Residue by residue: a minibinder on a DUF2118 domain-containing protein

The target is a DUF2118 domain-containing protein from Methanococcus voltae, and the sequence modelled here was: MVIMMKIPKLYVENNIFEDNEPCEKIAVSEKEIIFLDSDEVVDNYKNTHKILYKVRYDDIRSYIDNDVLKKDIFVKYPGNHTFTHIKAGTYITCVLADSKTTYPILDAGSVVLRDGILATLKSNKGVIRYLKSPVSGTVFFMNEIFEGNNSIYLFAIVENSEVL

The parent we began from was a 70-residue minibinder: MVVDYELEERDGGRRYRYRVRFEMDDDFTILTLTGDRDSGASFGDFIDLALRLLRFFRALRRARRRRRRR

Predicted starting complex, target first:
């Protein structure tokens, strides 16, 4: 049996990635968020809504530059019917751990309190340490980077976000 | 070893402010980096900086282990 992992959907205001055709879009206003399939007529919503374009979550470093961080970001996490809105200008805290093995205890989209546990770290010798968040906020991005016999695990945390 | 400092870099007349906390022992290296989005740094720039710092401290940890074993 193959377990398929679902990944978060990331939507940004500026579509700088032309390789994403057809590109899933959303239209956002104060009242509603509407999914626009790649064939939807965007012109019906341009004057009343902000149009946001789907980008790939797992390949975030190839998409994201100043414009993504300087603009509003909307994230839809698997299993959630709501969006997480990260406003332009929000502080980002990155926590990176380099250990033999990292066992995250939460998923992207989770809320964590300051000193809340993000992961269990295990060394080659079997030493255990708990990785704690330095801030209260939302873990909006998580990724593991494999380097040789070790891995680097990254948690990106924002202190201000809204669930819509 | 725990180091907690504020780093300011200048590039092209822009100022970049970061807070860096570094924790390292024989078993683990943990880096915390907080930046100001208004500084003009991108999310990718933060990740690249954080990875470079972490790799540097990893190498330092390995070099310290080798010296102790000699």
């Amino acid at each position: 049996m193959v377990i398929m992992m679902k990944i978060p959907k990331l939507y940004v205001e500026n579509n700088i990635f032309e390789d994403n055709e057809p590109c899933e879009k959303i239209a956002v206003s104060e009242k509603e968020i509407i999914f626009l399939d790649s064939d939807e007529v965007v012109d019906n919503y341009k004057n009343t809504h902000k149009i946001l374009y789907k980008v790939r979550y797992d390949d975030i470093r190839s998409y994201i530059d100043n414009d993504v961080l300087k603009k509003d970001i909307f994230v839809k996490y698997p299993g959630n019917h709501t969006f997480t809105h990260i406003k332009a200008g929000t502080y980002i805290t990155c926590v990176l751990a380099d250990s033999k093995t990292t066992y995250p205890i939460l998923d992207a989209g989770s809320v964590v309190l300051r000193d809340g546990i993000l992961a269990t770290l295990k060394s080659n010798k079997g030493v255990i340490r708990y990785l704690k968040s330095p801030v209260s906020g939302t873990v909006f991005f998580m990724n593991e980077i494999f380097e040789g016999n070790n891995s680097i695990y990254l948690f990106a945390i924002v202190e201000n976000s809204e669930v819509l | 070893m725990v180091v907690d400092y504020e780093l300011e870099e200048r590039d092209g007349g822009r100022r970049y402010r970061y807070r860096v906390r570094f924790e390292m022992d024989d078993d683990f290296t943990i880096l915390t980096l907080t930046g100001d989005r208004d500084s003009g740094a991108s999310f990718g720039d933060f990740i690249d900086l954080a990875l470079r710092l972490l790799r540097f401290f990893r190498a330092l940890r390995r070099a310290r282990r080798r010296r102790r074993r000699r």

Every structure and every outcome in this talk was computed, and no experiment has yet checked any of them.

We began with Gly35Val, in the middle of the binder's third strand. Predicted binding was improved, and Val35 entered the parent. The backbone pairing with the target's Ile92 was there before and after. Elsewhere, the binder's Asp27 gained a salt bridge with Lys125, while Phe43 lost its packing on Phe140. The contacts single out no cause; they show only that a modest hydrophobic side chain could be accommodated here.

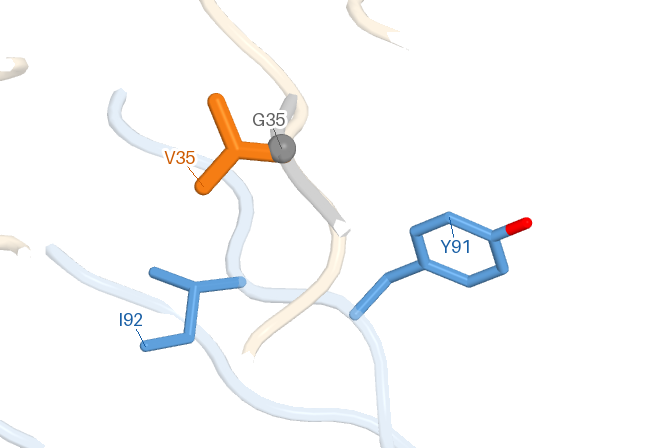
Gly35Val beside the target's Tyr91 and Ile92, with the old side chain in gray, the new one in orange and the target's residues in blue. Only one of the repeated predictions is pictured each time, with dashes for its possible hydrogen bonds; the text goes by what most predictions agree on, which may be fewer bonds.

Next came Glu23Tyr, on the second strand. This mutant fared far worse, with predicted binding sharply reduced, so Glu23 stayed. Glu23 had formed a salt bridge with the target's Arg129. Tyr23 still hydrogen-bonded to Arg129 and packed against it, but it carried no negative charge to offset the arginine, which is probably part of the cost. The binder's Thr29 also lost its backbone pairing with Asp98.

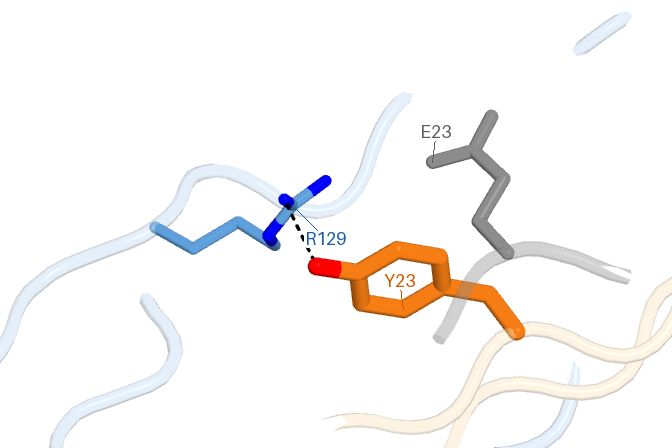
Glu23Tyr beside the target's Arg129.

The following mutant combined Ser42Thr/Ile47Met/Leu54Met, one replacement in a loop and two on the first helix. The modelled interface deteriorated, and the parent was kept. Thr42 now touched Asn66. Met47 gave up Cys94 for the target's Arg61 but held on to Leu154, and Met54 kept Leu96 and Ile152 while adding Ala97 and Asp98. Arg37, unchanged itself, lost hydrogen bonds to the backbone of Leu69 and Lys71. The helix contacts looked no poorer, so they don't explain the result, and the three replacements can't be separated.

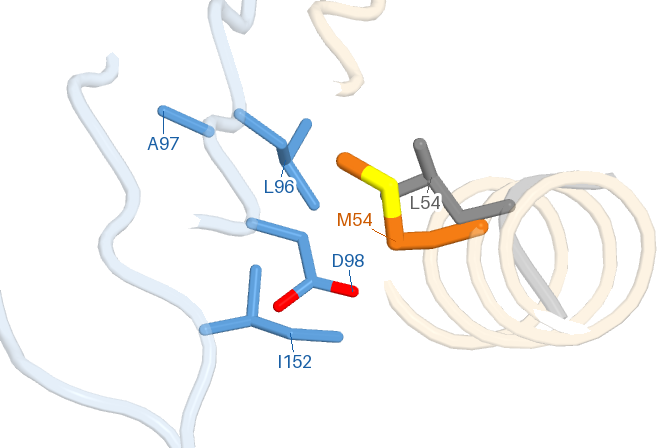
Leu54Met beside the target's Leu96, Ala97, Asp98 and Ile152.

Leu54Gln tested the same helix position alone. Predicted binding was reduced, and Leu54 remained. Leucine had packed on Leu96 and Ile152; glutamine lost both and hydrogen-bonded to Asp98 instead. A likely reading is that a polar side chain was a poor substitute for hydrophobic packing at this spot.

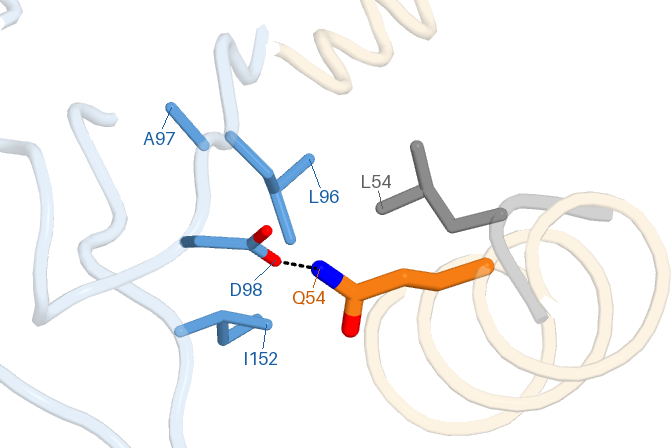
Leu54Gln beside the target's Leu96, Ala97, Asp98 and Ile152.

Then came Val35Ala/Asp36Leu/Gly44Ala, spanning the end of the third strand, the loop after it and the start of the helix. Predicted binding was sharply reduced, leaving the parent as it was. In the parent, Val35 paired through its backbone with Ile92, Asp36 packed on Tyr91, and Gly44 only grazed Ile64. The mutant gave no dependable pose, so there were no new contacts to compare and no way to assign blame among the three.

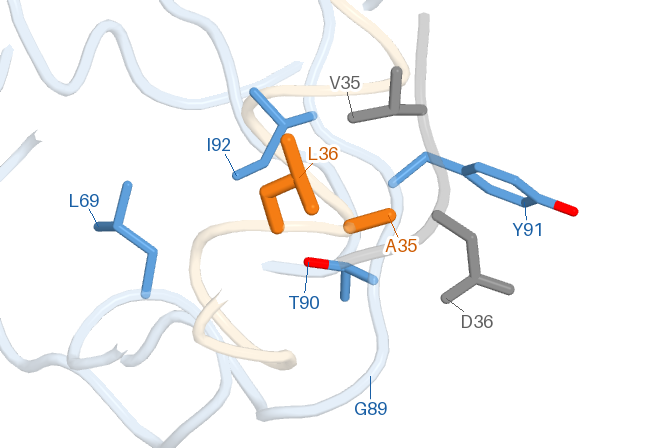
Val35Ala and Asp36Leu, laid onto the parent's pose, near the target's Leu69, Gly89, Thr90, Tyr91 and Ile92.

Phe43Ile/Asp48Arg/Leu54Met was the next combination. Here the modelled interface improved, and all three replacements were carried forward. The binder shifted on the target. Ile43 kept Leu69 and Ile92 but made fewer contacts than Phe43 had. Asp48 gave up a salt bridge with the target's Arg61; Arg48 instead packed on Ile64 and hydrogen-bonded to its backbone. Met54 added Ala97 to Leu96 and Ile152. The positive charge of Arg48 may have suited a neighbourhood containing Asp65 and Asp67, though the gain belongs to the trio.

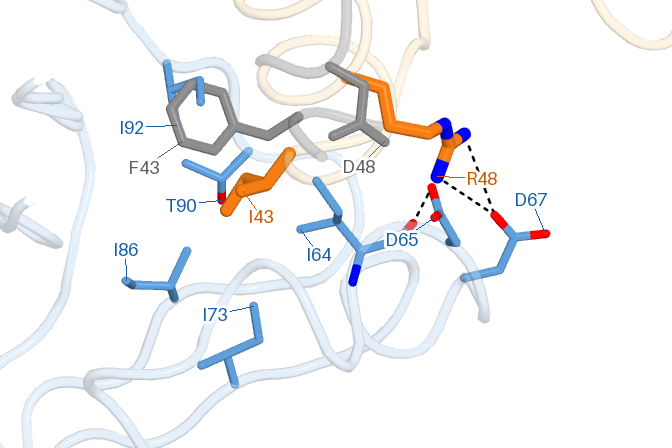
Phe43Ile and Asp48Arg, with the old binder laid onto the new pose, near the target's Ile64, Asp65, Asp67, Ile73, Ile86, Thr90 and Ile92.

Against that new parent, we looked at Asp27Met/Leu33Ala/Ser42His. Predicted binding fell sharply, and none of the three was kept. Asp27, in a loop, had hydrogen-bonded to Ser123 and packed on Ser123 and Val127. Leu33 had paired through its backbone with Cys94, and Ser42 had rested on Lys70. No reliable pose emerged for the mutant. Methionine could not have replaced the polar, charged character of Asp27, which may have contributed, but the other two changes are equally under suspicion.

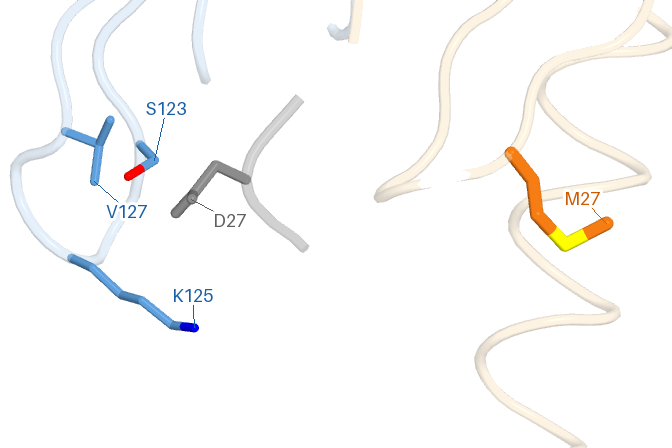
Asp27Met, laid onto the parent's pose, near the target's Ser123, Lys125 and Val127.

Val35Ala/Arg61Ile brought alanine back to the strand and changed the far end of the helix. This time predicted binding was improved, and both replacements joined the parent. Val35 had been packing on Tyr91; Ala35 formed the backbone pairing with Ile92. The binder's Arg61 lost a salt bridge with Asp98, and Ile61 found no lasting partner. The smaller side chain may have suited the strand in this shifted pose, but the pair was never split.

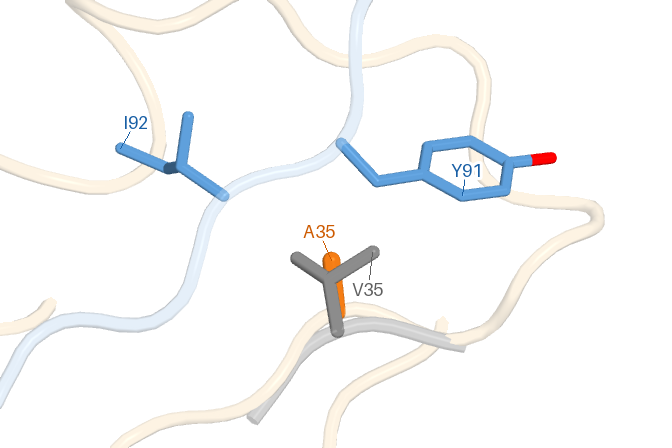
Val35Ala beside the target's Tyr91 and Ile92.

With Arg14Ile/Arg58Ser, the modelled interface deteriorated badly, and both arginines stayed. Residue 14, on the second strand, had no steady contact before or after. Arg58, on the helix, had held a salt bridge with Asp98, a hydrogen bond to the backbone of Asn150, and packing on Asn150 and Ile152. Ser58 had none of these. Losing that long, positively charged side chain is the likelier cause, though the mutant doesn't prove it.

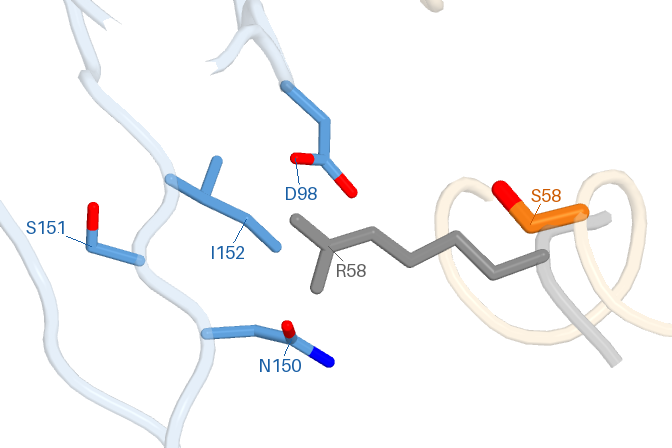
Arg58Ser beside the target's Asp98, Asn150, Ser151 and Ile152.

Asp36Leu/Ile43Met/Ile47Met came next. Predicted binding was improved, and the three became part of the parent. Leu36 merely brushed Tyr91, as Asp36 had. Met43 traded Phe140 for Ile73 and Ile86 while keeping Ile92. Met47 kept Ile64 and Ile92, lost Leu154, and gained Cys94, Phe141 and Ala156. Long, flexible methionines may have suited this hydrophobic surface, but the credit is shared.

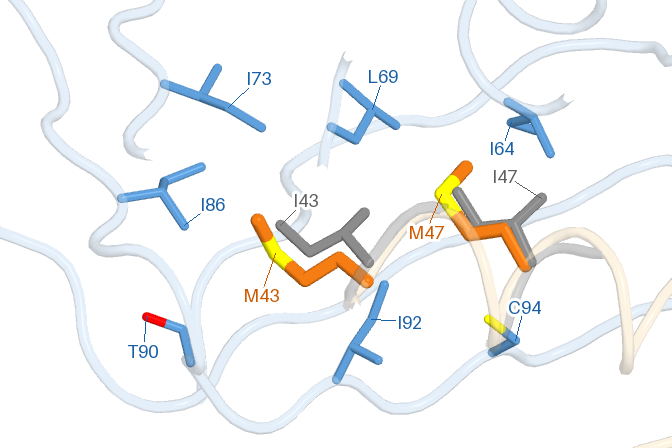
Ile43Met and Ile47Met near the target's Ile64, Leu69, Ile73, Ile86, Thr90, Ile92 and Cys94.

We then examined Thr29Arg/Leu33Asp/Met47Phe. The result was a sharp reduction in predicted binding, so the parent held. Thr29 had made only light contact with Leu96, Ala97 and Asp98, Leu33 had paired with Cys94 through its backbone, and Met47 had its broad hydrophobic contacts. The mutant settled into no trustworthy pose, and nothing in the model says which replacement did the damage.

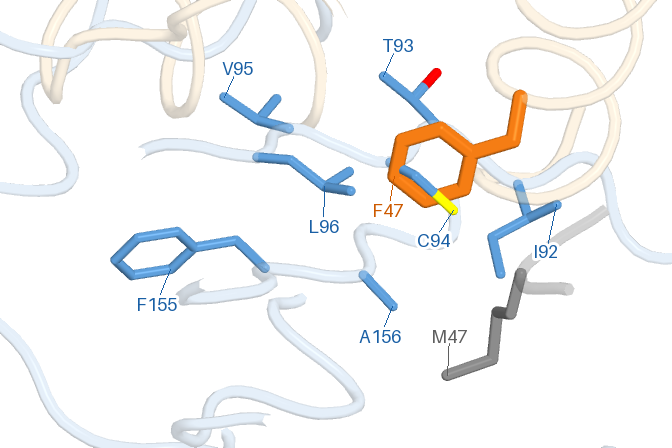
Met47Phe, laid onto the parent's pose, near the target's Ile92, Thr93, Cys94, Val95, Leu96, Phe155 and Ala156.

Leu51Glu was a single replacement on the helix. The modelled interface deteriorated severely, and leucine was retained. Leu51 had packed on Ile145, Ile152 and Leu154. Glu51 kept only Ile145 of these, and gained a salt bridge with the target's Arg61. That new bond evidently did not compensate, probably because a charge was placed in a hydrophobic patch.

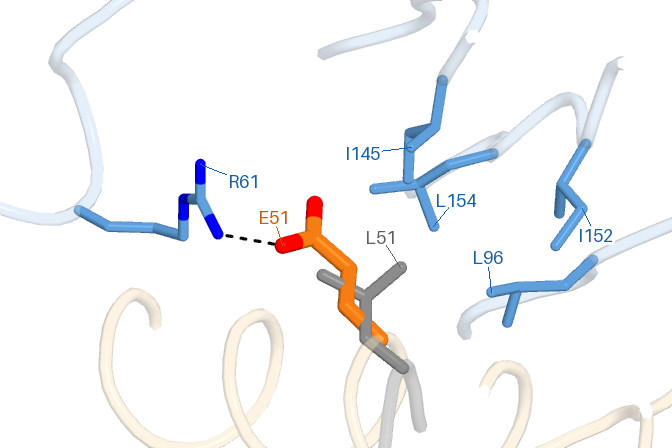
Leu51Glu beside the target's Arg61, Leu96, Ile145, Ile152 and Leu154.

Gly44Phe/Leu51Asp returned to that position with a partner. Predicted binding was again far lower, and the parent was unchanged. Phe44 did gain packing on Ile64 and Asp65. Asp51, however, lost all three hydrophobic contacts and sat close to Glu147, a like charge. That repulsion is a plausible part of the penalty, although Phe44 may have added to it.

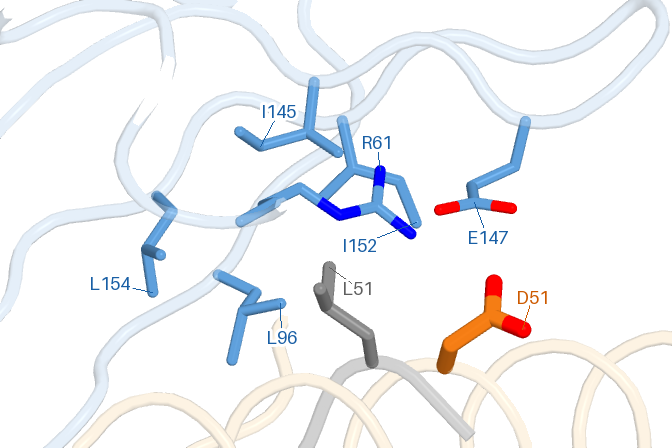
Leu51Asp beside the target's Arg61, Leu96, Ile145, Glu147, Ile152 and Leu154.

Thr34Glu/Met47Tyr followed. Predicted binding dropped steeply, and neither replacement was adopted. Thr34 had just skimmed Ile92, Thr93 and Pro134, whereas Met47 was packed on Ile64, Ile92, Cys94, Phe141 and Ala156. With no dependable pose for the mutant, we can say only that a bulky, rigid aromatic may fit poorly where methionine sat.

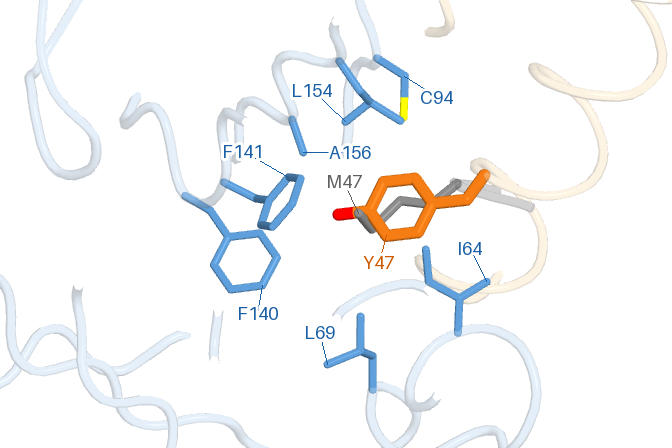
Met47Tyr, laid onto the parent's pose, near the target's Ile64, Leu69, Cys94, Phe140, Phe141, Leu154 and Ala156.

Ser42Ile was made alone, in the loop before the helix. Predicted binding was reduced, and Ser42 stayed. Both side chains packed on Lys70, so the direct contact hardly changed; Met47 lost Cys94, and Met43 gained Phe140. A hydrophobic side chain may simply be less at home beside a charged lysine.

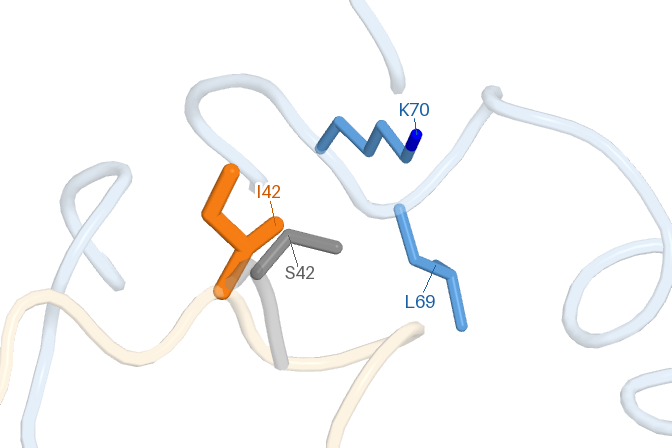
Ser42Ile beside the target's Leu69 and Lys70.

Thr32Val/Met43Ile paired a strand position with the loop. Predicted binding was sharply reduced, and the parent stood. Thr32 had packed on Pro134, and Met43 on Ile73, Ile86 and Ile92. No convincing pose was found, so the cause stays open. Ile43 had served in an earlier parent, but there it sat among different neighbours.

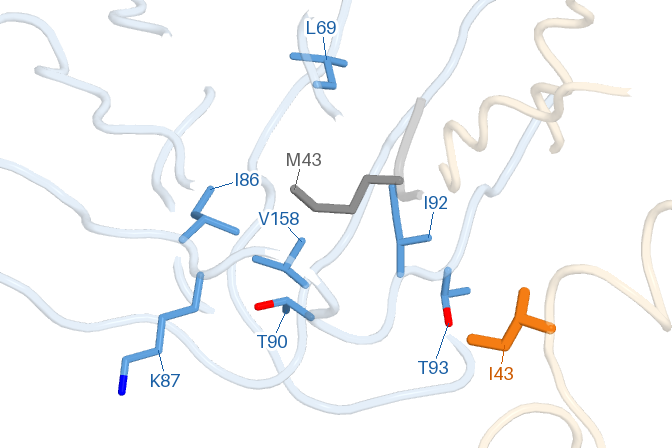
Met43Ile, laid onto the parent's pose, near the target's Leu69, Ile86, Lys87, Thr90, Ile92, Thr93 and Val158.

The best design overall was therefore the Asp36Leu/Ile43Met/Ile47Met mutant. Relative to the start it carried Gly35Ala, Asp36Leu, Phe43Met, Ile47Met, Asp48Arg, Leu54Met and Arg61Ile, and its predicted binding was far better: MVVDYELEERDGGRRYRYRVRFEMDDDFTILTLTALRDSGASMGDFMRLALRLMRFFRALIRARRRRRRR

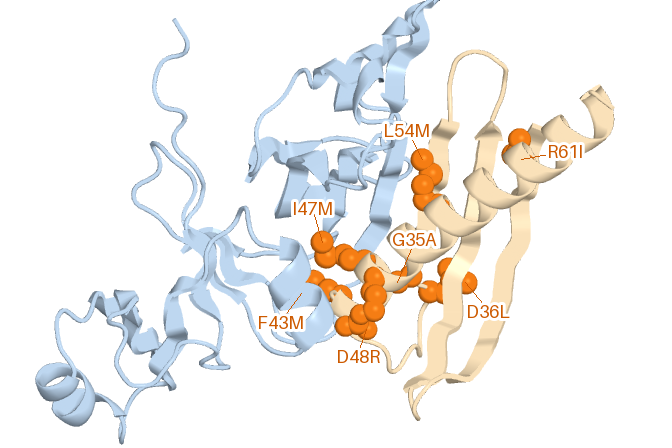
The whole final complex, with the target in pale blue, the binder in pale orange and the side chains that differ from the start as orange spheres.

So what does this target want? The predictions favor a hydrophobic helix face. Position 51 should stay leucine, since both acidic replacements there came out far worse. Position 54 wants a hydrophobic residue, and glutamine alone was a loss. Methionine worked at 43, 47 and 54 in the final setting, but always arrived in company, and at 47 and 54 it had also appeared in a losing combination. Aromatics at 47 look risky, though neither was tested alone.

Around that core, charge should be matched. Glu23 faces Arg129, and tyrosine was a poor exchange. Asp27 meets Ser123, Arg55 meets Glu147, and Arg58 meets Asp98; of these, 27 and 58 were changed only in losing combinations, and 55 never was. Arg48 bridges Asp65 and Asp67 in the final model. On the third strand, the backbones of Leu31, Leu33 and Ala35 pair with Leu96, Cys94 and Ile92, so a small residue at 35 and caution at 33 seem sensible. At 42, beside Lys70, the predictions favor keeping serine. Above all, avoid putting acidic or polar side chains against the hydrophobic patch formed by Leu96, Ile145, Ile152 and Leu154.